Interviewer: The target is a resolvase/invertase-type recombinase catalytic domain-containing protein from Methylorubrum, possibly just one domain of it: MLYESALRRRSAELMRQWSALGVSVTRVSHEHHWALKSRMRGGRSLQPWRPLIDIKAEIRAFAGGCDLVTVMGWSTSADPTLLLPMHQLLRYLSQIEVIYRDGFIVFNEPASKALHIDYDEADGTQCKVIALSASGA

The starting binder is a nanobody, numbered sequentially along its chain: EVKLVESGGGLVQPGGSLRLSCAASGSGIKFYNMGWYRQTPGKQRDLVADIGNRGTINYGDSVKGRFTISRDNTKNTVYLQMNSLKPEDTAVYYCYGVAEFMIDYWGQGTQVTVSS

The two are predicted to dock like this:
Amino acid sequence: MLYESALRRRSAELMRQWSALGVSVTRVSHEHHWALKSRMRGGRSLQPWRPLIDIKAEIRAFAGGCDLVTVMGWSTSADPTLLLPMHQLLRYLSQIEVIYRDGFIVFNEPASKALHIDYDEADGTQCKVIALSASGA
Amino acid sequence: EVKLVESGGGLVQPGGSLRLSCAASGSGIKFYNMGWYRQTPGKQRDLVADIGNRGTINYGDSVKGRFTISRDNTKNTVYLQMNSLKPEDTAVYYCYGVAEFMIDYWGQGTQVTVSS
Repeated sequence: MLYESALRRRSAELMRQWSALGVSVTRVSHEHHWALKSRMRGGRSLQPWRPLIDIKAEIRAFAGGCDLVTVMGWSTSADPTLLLPMHQLLRYLSQIEVIYRDGFIVFNEPASKALHIDYDEADGTQCKVIALSASGA
Repeated sequence: EVKLVESGGGLVQPGGSLRLSCAASGSGIKFYNMGWYRQTPGKQRDLVADIGNRGTINYGDSVKGRFTISRDNTKNTVYLQMNSLKPEDTAVYYCYGVAEFMIDYWGQGTQVTVSS
């Protein structure tokens, strides 16, 4: 892959940060990571960008029935996609800014929708929801 | 259509300096992250540096302390100041950006050659 060494290094850094918090995370396979990115590229907006005041409440409303959530950062294309328990993501939200300083994406369990959380300083924290395209598009 | 266009590459002696620039042409698209990767023949592209829209900076281990990345959001432009250049820095340098819907953009690449 064009940047696999950068992906491995970034993934290891993120895994170390989560492990230091006592959070057990699983790196999603490279194939699945690219499939999610491809499906987002083919997606459409369900909710436009809007201000976000309560990140926990928003994540809970978005994926409240899920035990596990998939999370993707956008620091670089080398950011891995991670699977972790939703309750741990919510518990450690105070650390999110350190790990995903620019923002992150939460996928619902069937990966049909994605919640984008953007820590844009100019407009404040914002969120957007998109529908992912069907698999194998 | 958005294009990333690099400039500033060239030939320089060891110990010298170069400044790379990359501008996004076209629309007012917002980039969440911009940066630089480099590639030598037969190898994968490696991260040189990237910078997020809130100023988060990451450097590759081999360039820390020698390279400085900066960004001008008003011009959709990212810069790489490369100091204390070594022959090992010889590569094609690619501008990179991530935008909405996690769409990746890559520049065409600019050659940097560090040689006596």

How does it sit?

Designer: All the structures and binding changes here are computed by a model, not measured. In CDR3, Phe101 and Met102 rest on a largely hydrophobic target patch including Met40, Trp74, Ile105 and Ile130, flanked by salt bridges. CDR1 reaches the target's Trp49, Trp74 and Asp120, CDR2 meets its loops around Arg101 and Glu121, and the framework touches its N-terminus.

Interviewer: Do Ile103→Ala and Asp104→Pro leave predicted affinity intact?

Designer: No, it drops sharply, and the model cannot place the mutant reliably. In the parent sequence, Ile103 lies against the target's Arg41 and Asp104 pairs with its Lys37. Lost packing, lost charge or proline's rigid backbone could each be responsible.

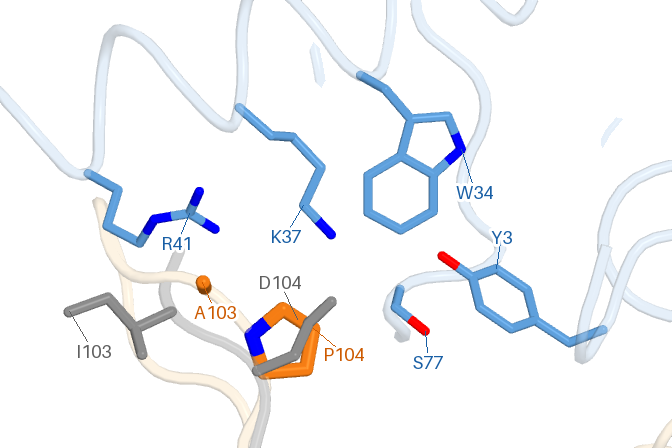
Ile103→Ala and Asp104→Pro laid onto the parent's pose near Lys37 and Arg41, with old side chains gray, new ones orange and target residues blue. Dashes in these pictures mark polar contacts in a single prediction; the text follows the consensus of the predictions, so the two can differ.

Interviewer: Does Lys30→Arg with Glu100→Gln improve binding, or is it a liability?

Designer: It's a large predicted liability, leaving no dependable pose. Lys30 forms a salt bridge with the target's Asp120, and Glu100 with its Lys128. Arginine keeps its charge while glutamine has none, but neither substitution is isolated.

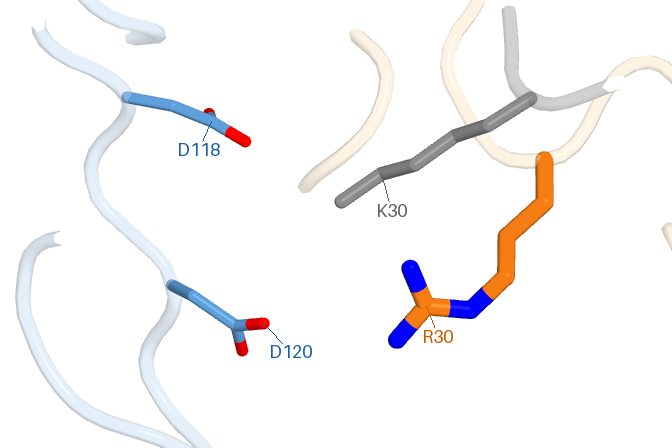
Lys30→Arg beside the target's Asp118 and Asp120.

Interviewer: After Asn53→Tyr, does the binder attach better?

Designer: No, about as before in the prediction, so the parent sequence stays. Asn53 only grazes the target's Asp102 and Asp118. Tyrosine hydrogen-bonds to Asp102 through its backbone, which needs no aromatic ring.

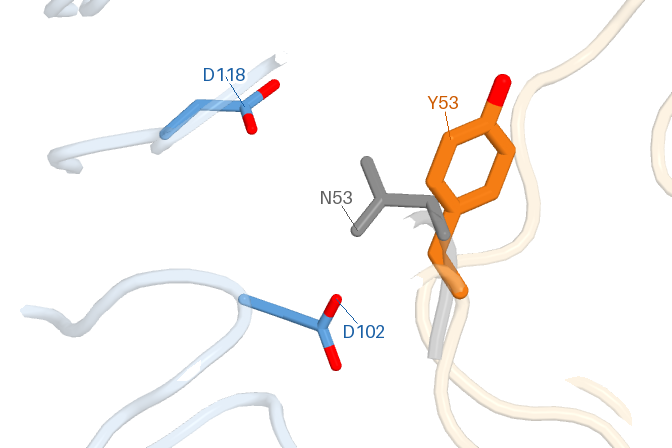
Asn53→Tyr near the target's Asp102 and Asp118.

Interviewer: How does the Gly52→Val mutant fare?

Designer: Far worse in the model, with no trustworthy placement. Gly52 hardly touches the target's Asp102, so its value probably lies in its small size or backbone freedom, both of which valine removes.

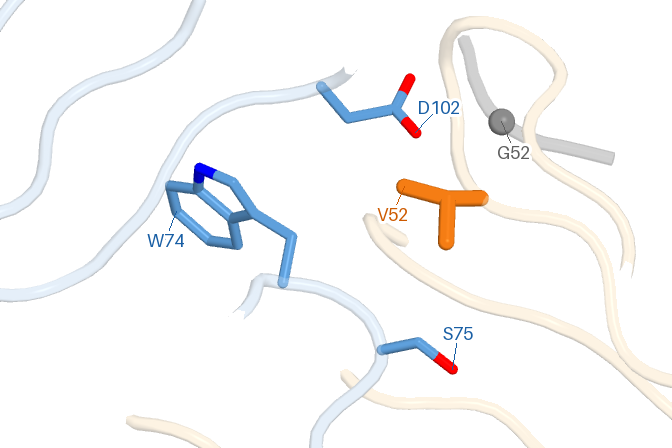
Gly52→Val near the target's Trp74, Ser75 and Asp102.

Interviewer: Would Tyr96→Ile be expected to raise or lower binding?

Designer: Lower it, most likely. Tyr96 lies against the target's Thr76 and Ser77 and hydrogen-bonds to the Ser77 backbone. Isoleucine, shorter and without a hydroxyl, only brushes Ser77, and contacts gained elsewhere apparently don't compensate.

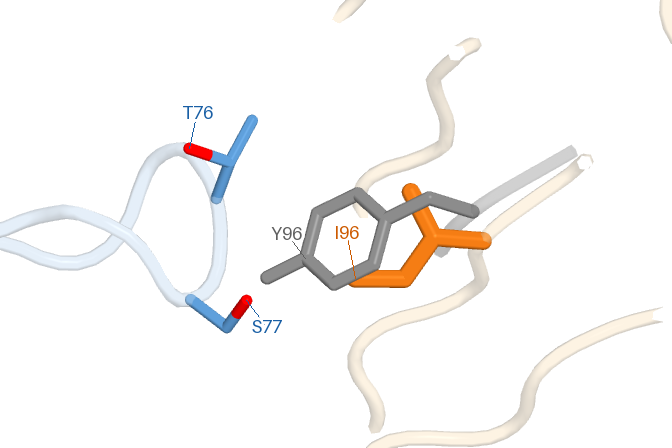
Tyr96→Ile beside the target's Thr76 and Ser77.

Interviewer: Does affinity survive Tyr96→Asn with Asp104→Ser?

Designer: No, predicted affinity falls steeply, and the pose becomes uncertain. The mutant gives up both the ring against the target's Thr76 and Ser77 and the charge facing its Lys37. Small polar side chains may substitute for neither.

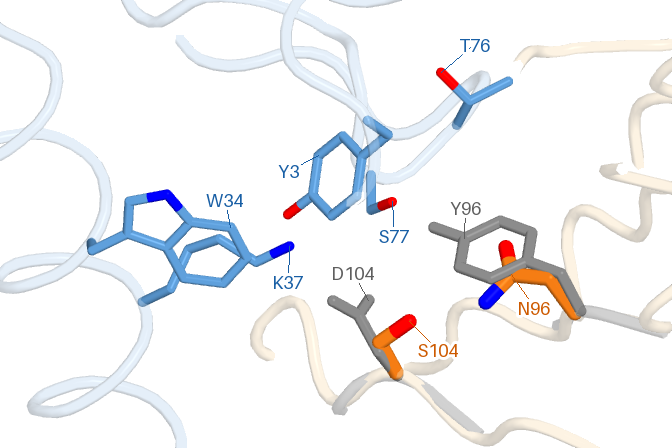
Tyr96→Asn and Asp104→Ser laid onto the parent's pose near the target's Lys37, Thr76 and Ser77.

Interviewer: Is Tyr96→Arg with Ile103→Phe an improvement or a liability?

Designer: A severe liability in the prediction, with no credible pose. A flexible charge replaces the ring at the target's Thr76 and Ser77, and a bulkier group faces its Arg41. Either could disturb the fit.

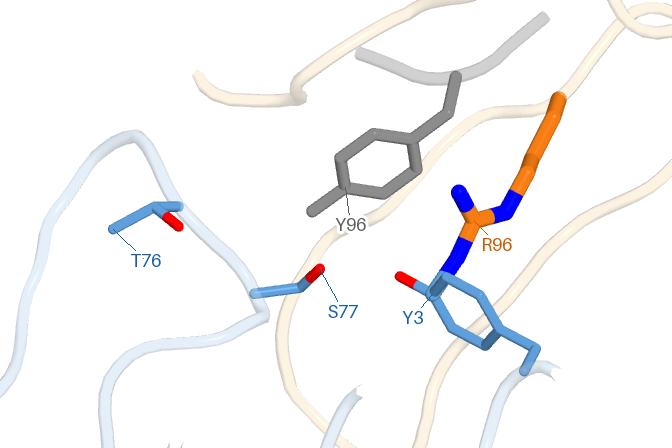
Tyr96→Arg near the target's Tyr3, Thr76 and Ser77.

Interviewer: Does the binder attach better with Thr56→Ser and Val98→Leu?

Designer: Yes, it is predicted to, and this mutant becomes the parent sequence. Position 56 trades packing against the target's Arg101 for a hydrogen bond to its Asp102, on which the binder's Arg54 now also rests. Position 98 shifts its faint contact from the target's Thr76 and Ser77 to Trp74. The credit can't be divided.

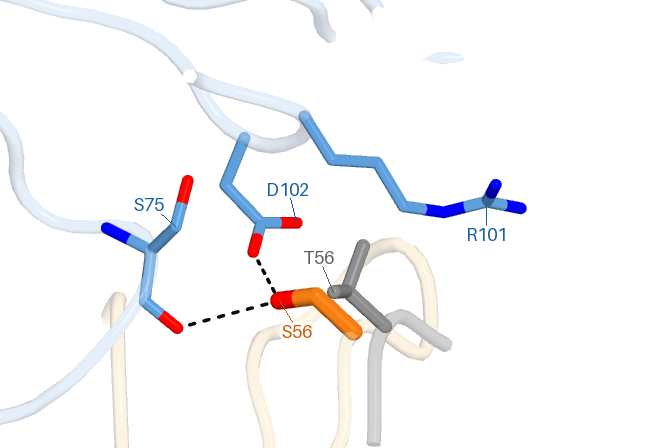
Thr56→Ser near the target's Ser75, Arg101 and Asp102.

Interviewer: How does Phe101→Gly compare with that parent?

Designer: It fares worse in the model. Phe101 packs against the target's Arg44, Lys128 and Ile130 and shares a backbone hydrogen bond with its Arg41. Glycine merely skims Met40 and Arg41, presumably leaving bare the surface the ring covers.

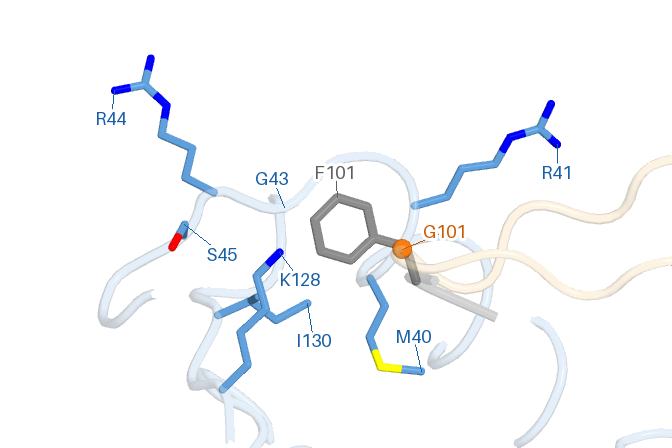
Phe101→Gly amid the target's Met40, Arg41, Arg44, Lys128 and Ile130.

Interviewer: Should Ile29→Val raise or lower binding?

Designer: Raise it greatly, the model predicts, so this is the new parent sequence. Neither residue keeps steady contact with the target, so direct contacts don't explain it. Elsewhere, some contacts disappear, while the binder's Tyr32, Asp50 and Asn53 gain hydrogen bonds to the target's Trp49, Ser75 and Asp118, respectively. The smaller side chain may let the loops settle differently.

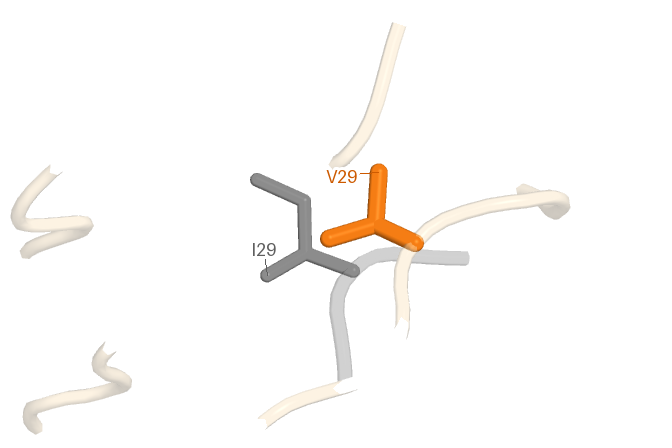
Ile29→Val, with no target residue close enough to be drawn.

Interviewer: Do Asn53→Asp and Ser56→Thr preserve affinity?

Designer: No, predicted affinity drops. Asn53 now hydrogen-bonds to the target's Asp118 and packs against its Asp120, and aspartate puts a negative charge near both. Thr56 keeps one of serine's ways of bonding to the target's Asp102 but loses the backbone one. Repulsion is plausible, though both substitutions may contribute.

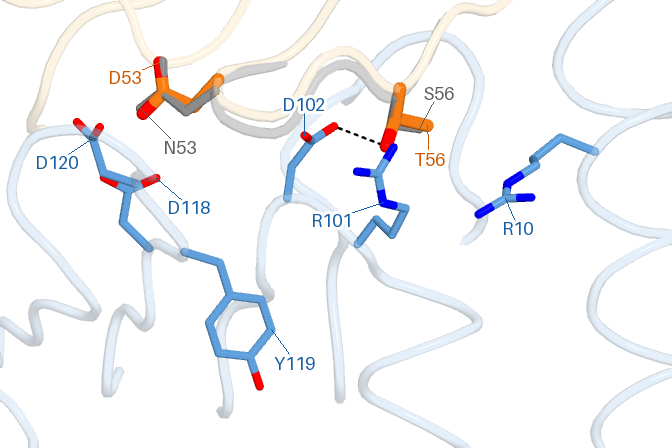
Asn53→Asp and Ser56→Thr near the target's Asp102, Asp118 and Asp120.

Interviewer: Does Asn33→Gln with Leu98→Tyr help or hurt?

Designer: It hurts predicted binding badly, and no convincing pose emerges. Both original residues now lie against the target's Trp74. Both replacements are larger, so crowding is a reasonable guess.

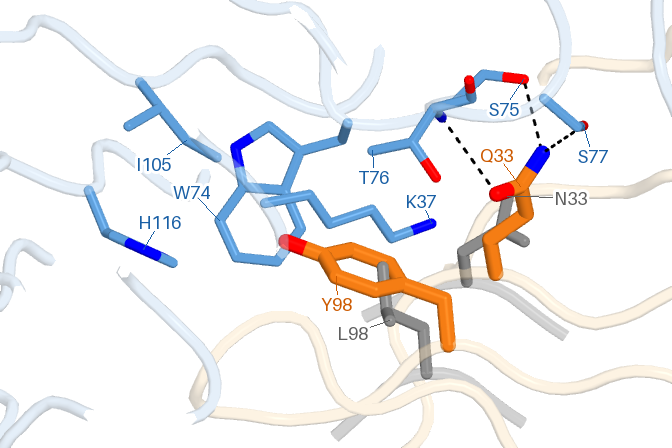
Asn33→Gln and Leu98→Tyr around the target's Trp74, Ser75 and Thr76.

Interviewer: Is attachment any better after Phe101→Tyr?

Designer: No, it is predicted to be about as before, and phenylalanine stays. Tyrosine keeps the packing against the target's Gly43, Arg44, Lys128 and Ile130, and adds a hydrogen bond to its Ser45 backbone. The ring seems to matter more than the hydroxyl.

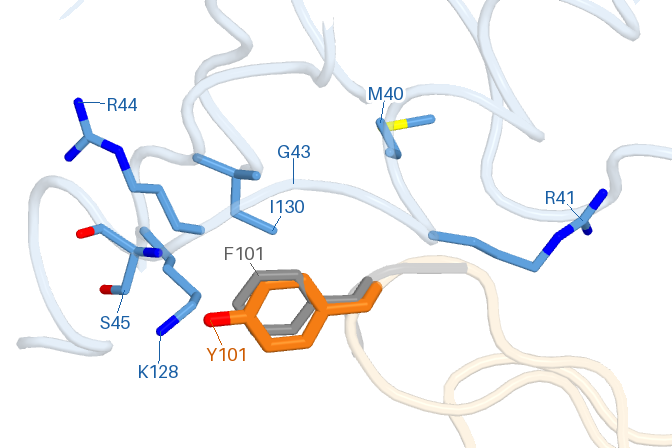
Phe101→Tyr among the target's Arg44, Ser45, Lys128 and Ile130.

Interviewer: How does Ser56→Gly fare?

Designer: Better in the prediction, and it becomes the parent sequence. The side-chain hydrogen bond to the target's Asp102 goes, but the backbone one remains. The binder's Asn53 gains packing against the target's Asp118, while Arg54 loses its salt bridge to the target's Glu121. Glycine may help this turn fit, making the hydroxyl dispensable.

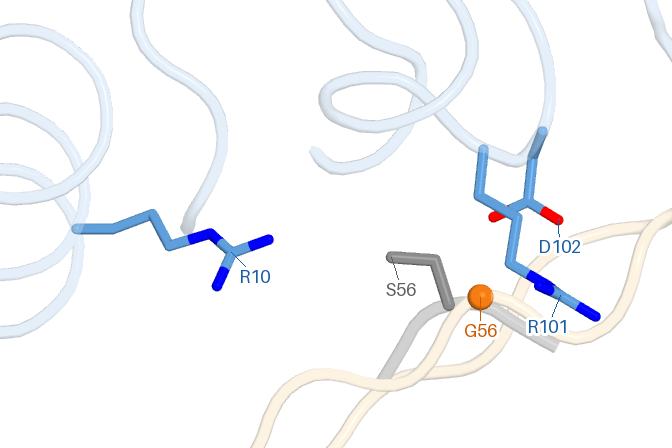
Ser56→Gly near the target's Arg10, Arg101 and Asp102.

Interviewer: Would Asn53→Arg with Glu100→Ser be expected to raise or lower binding?

Designer: Lower it, most likely. Arginine gains a salt bridge to the target's Asp120 but loses asparagine's bonds to Asp118 and Glu121, and the binder's Lys75 stops pairing with Asp120. Serine gives up Glu100's hydrogen bond to the target's Trp49 and salt bridge to its Lys128. The new charge pair apparently cannot repay the combined losses.

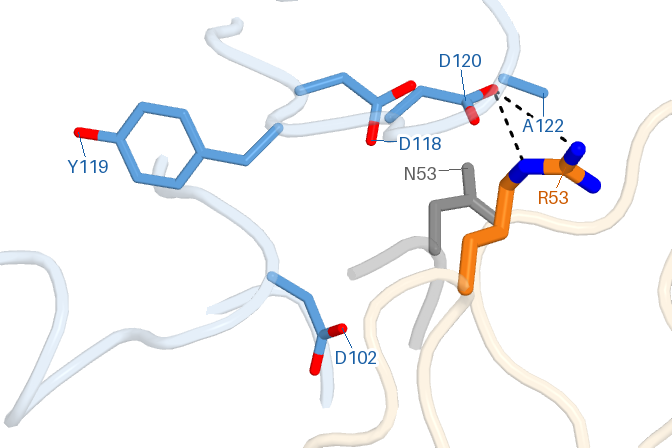
Asn53→Arg near the target's Asp102, Asp118 and Asp120.

Interviewer: Is affinity intact with Asp50→Ile and Phe101→Ile?

Designer: No, predicted affinity collapses, and the placement is unreliable. Isoleucine cannot make Asp50's hydrogen bond to the target's Ser75, and its branched shape may poorly replace the flat ring against the target's Lys128 and Ile130. Their shares are unknown.

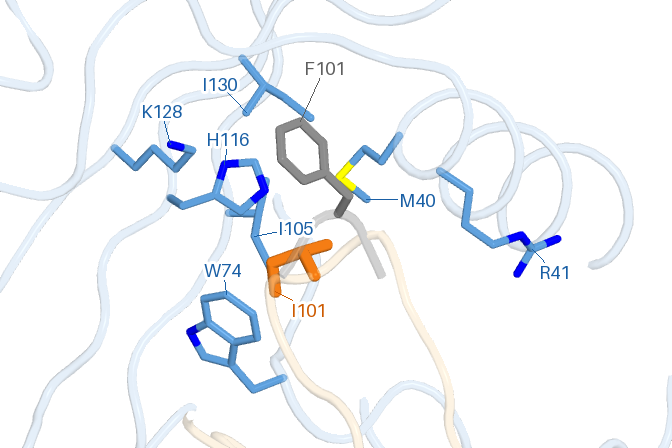
Phe101→Ile laid onto the parent's pose near the target's Met40, Arg41, Lys128 and Ile130.

Interviewer: Is Phe101→Tyr with Asp104→Tyr a gain or a liability?

Designer: A large predicted liability, without a settled pose. Phe101→Tyr alone is neutral in an earlier parent, so suspicion falls on losing Asp104, which now pairs with both Lys37 and Arg41 of the target.

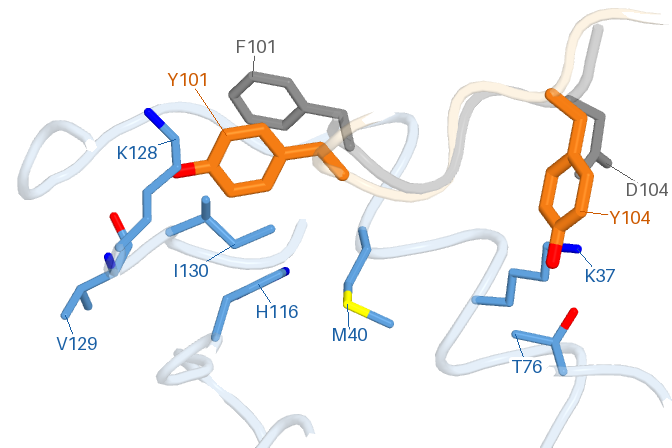
Phe101→Tyr and Asp104→Tyr laid onto the parent's pose near the target's Lys37, Met40, Lys128 and Ile130.

Interviewer: Do Gly56→Glu and Met102→Trp make the binder attach better?

Designer: No, it attaches far less well in the model. Glutamate pairs with the target's Arg10 but sits near the like-charged Asp102, and glycine's backbone bond is lost. Tryptophan keeps methionine's contacts and adds the target's Met72 and Gly73, yet the binder's Asn33 and Asn53 lose packing. Repulsion, excess bulk or both may outweigh the additions.

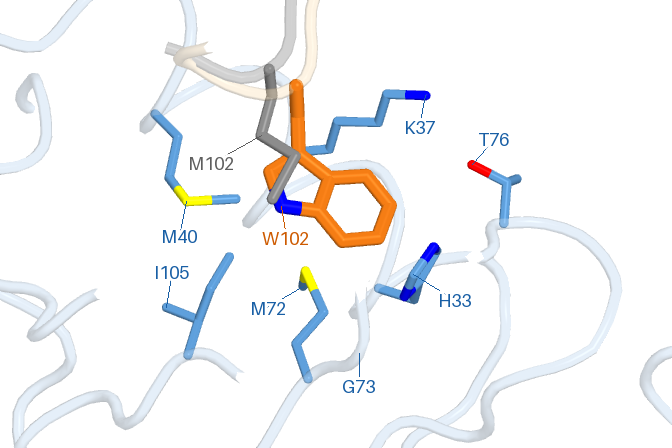
Met102→Trp among the target's Lys37, Met40, Met72, Thr76 and Ile105.

Interviewer: Which design comes out best overall?

Designer: The one carrying Ile29→Val, Thr56→Gly and Val98→Leu. Its predicted binding is far better than the start's, with a confidently modelled interface: EVKLVESGGGLVQPGGSLRLSCAASGSGVKFYNMGWYRQTPGKQRDLVADIGNRGGINYGDSVKGRFTISRDNTKNTVYLQMNSLKPEDTAVYYCYGLAEFMIDYWGQGTQVTVSS

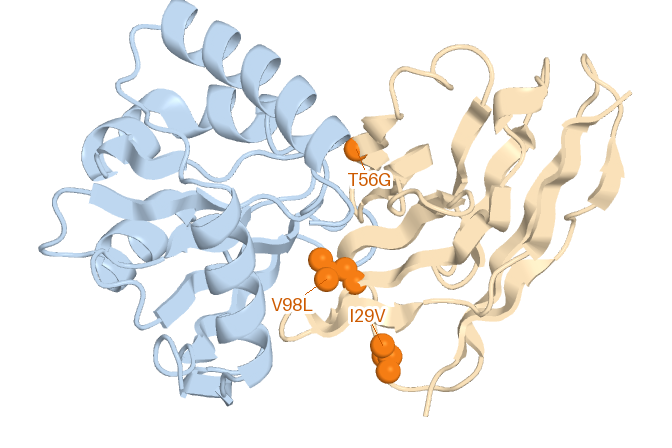
The whole final complex, with the target pale blue, the binder pale orange and side chains that differ from the start as orange spheres.

Interviewer: What does this target want from a binder?

Designer: The predictions favor an aromatic ring at binder position 101, over the target's Arg44, Lys128 and Ile130. Beside it, the best design keeps Met102 on the hydrophobic patch, with Tyr32, Asn33 and Leu98 against the target's Trp74.

They also favor keeping the surrounding charges matched, though the evidence comes from paired substitutions. The binder's Asp104 faces Lys37 and Arg41, its Glu100 faces Lys128, and its Lys30 faces Asp118, Asp120 and Asp123.

In CDR2, they favor glycine at 52 and 56, with backbone hydrogen bonds from positions 53 to 56 holding the target's Asp102, and a neutral residue at 53. Valine at 29 appears to help indirectly. Tyrosine is the safest choice at 96, although its early contacts are absent from the final interface.

The predictions argue for avoiding added bulk at 52, loss of the ring at 101 and, more tentatively, removal of Asp104 or acidic residues beside the target's aspartates.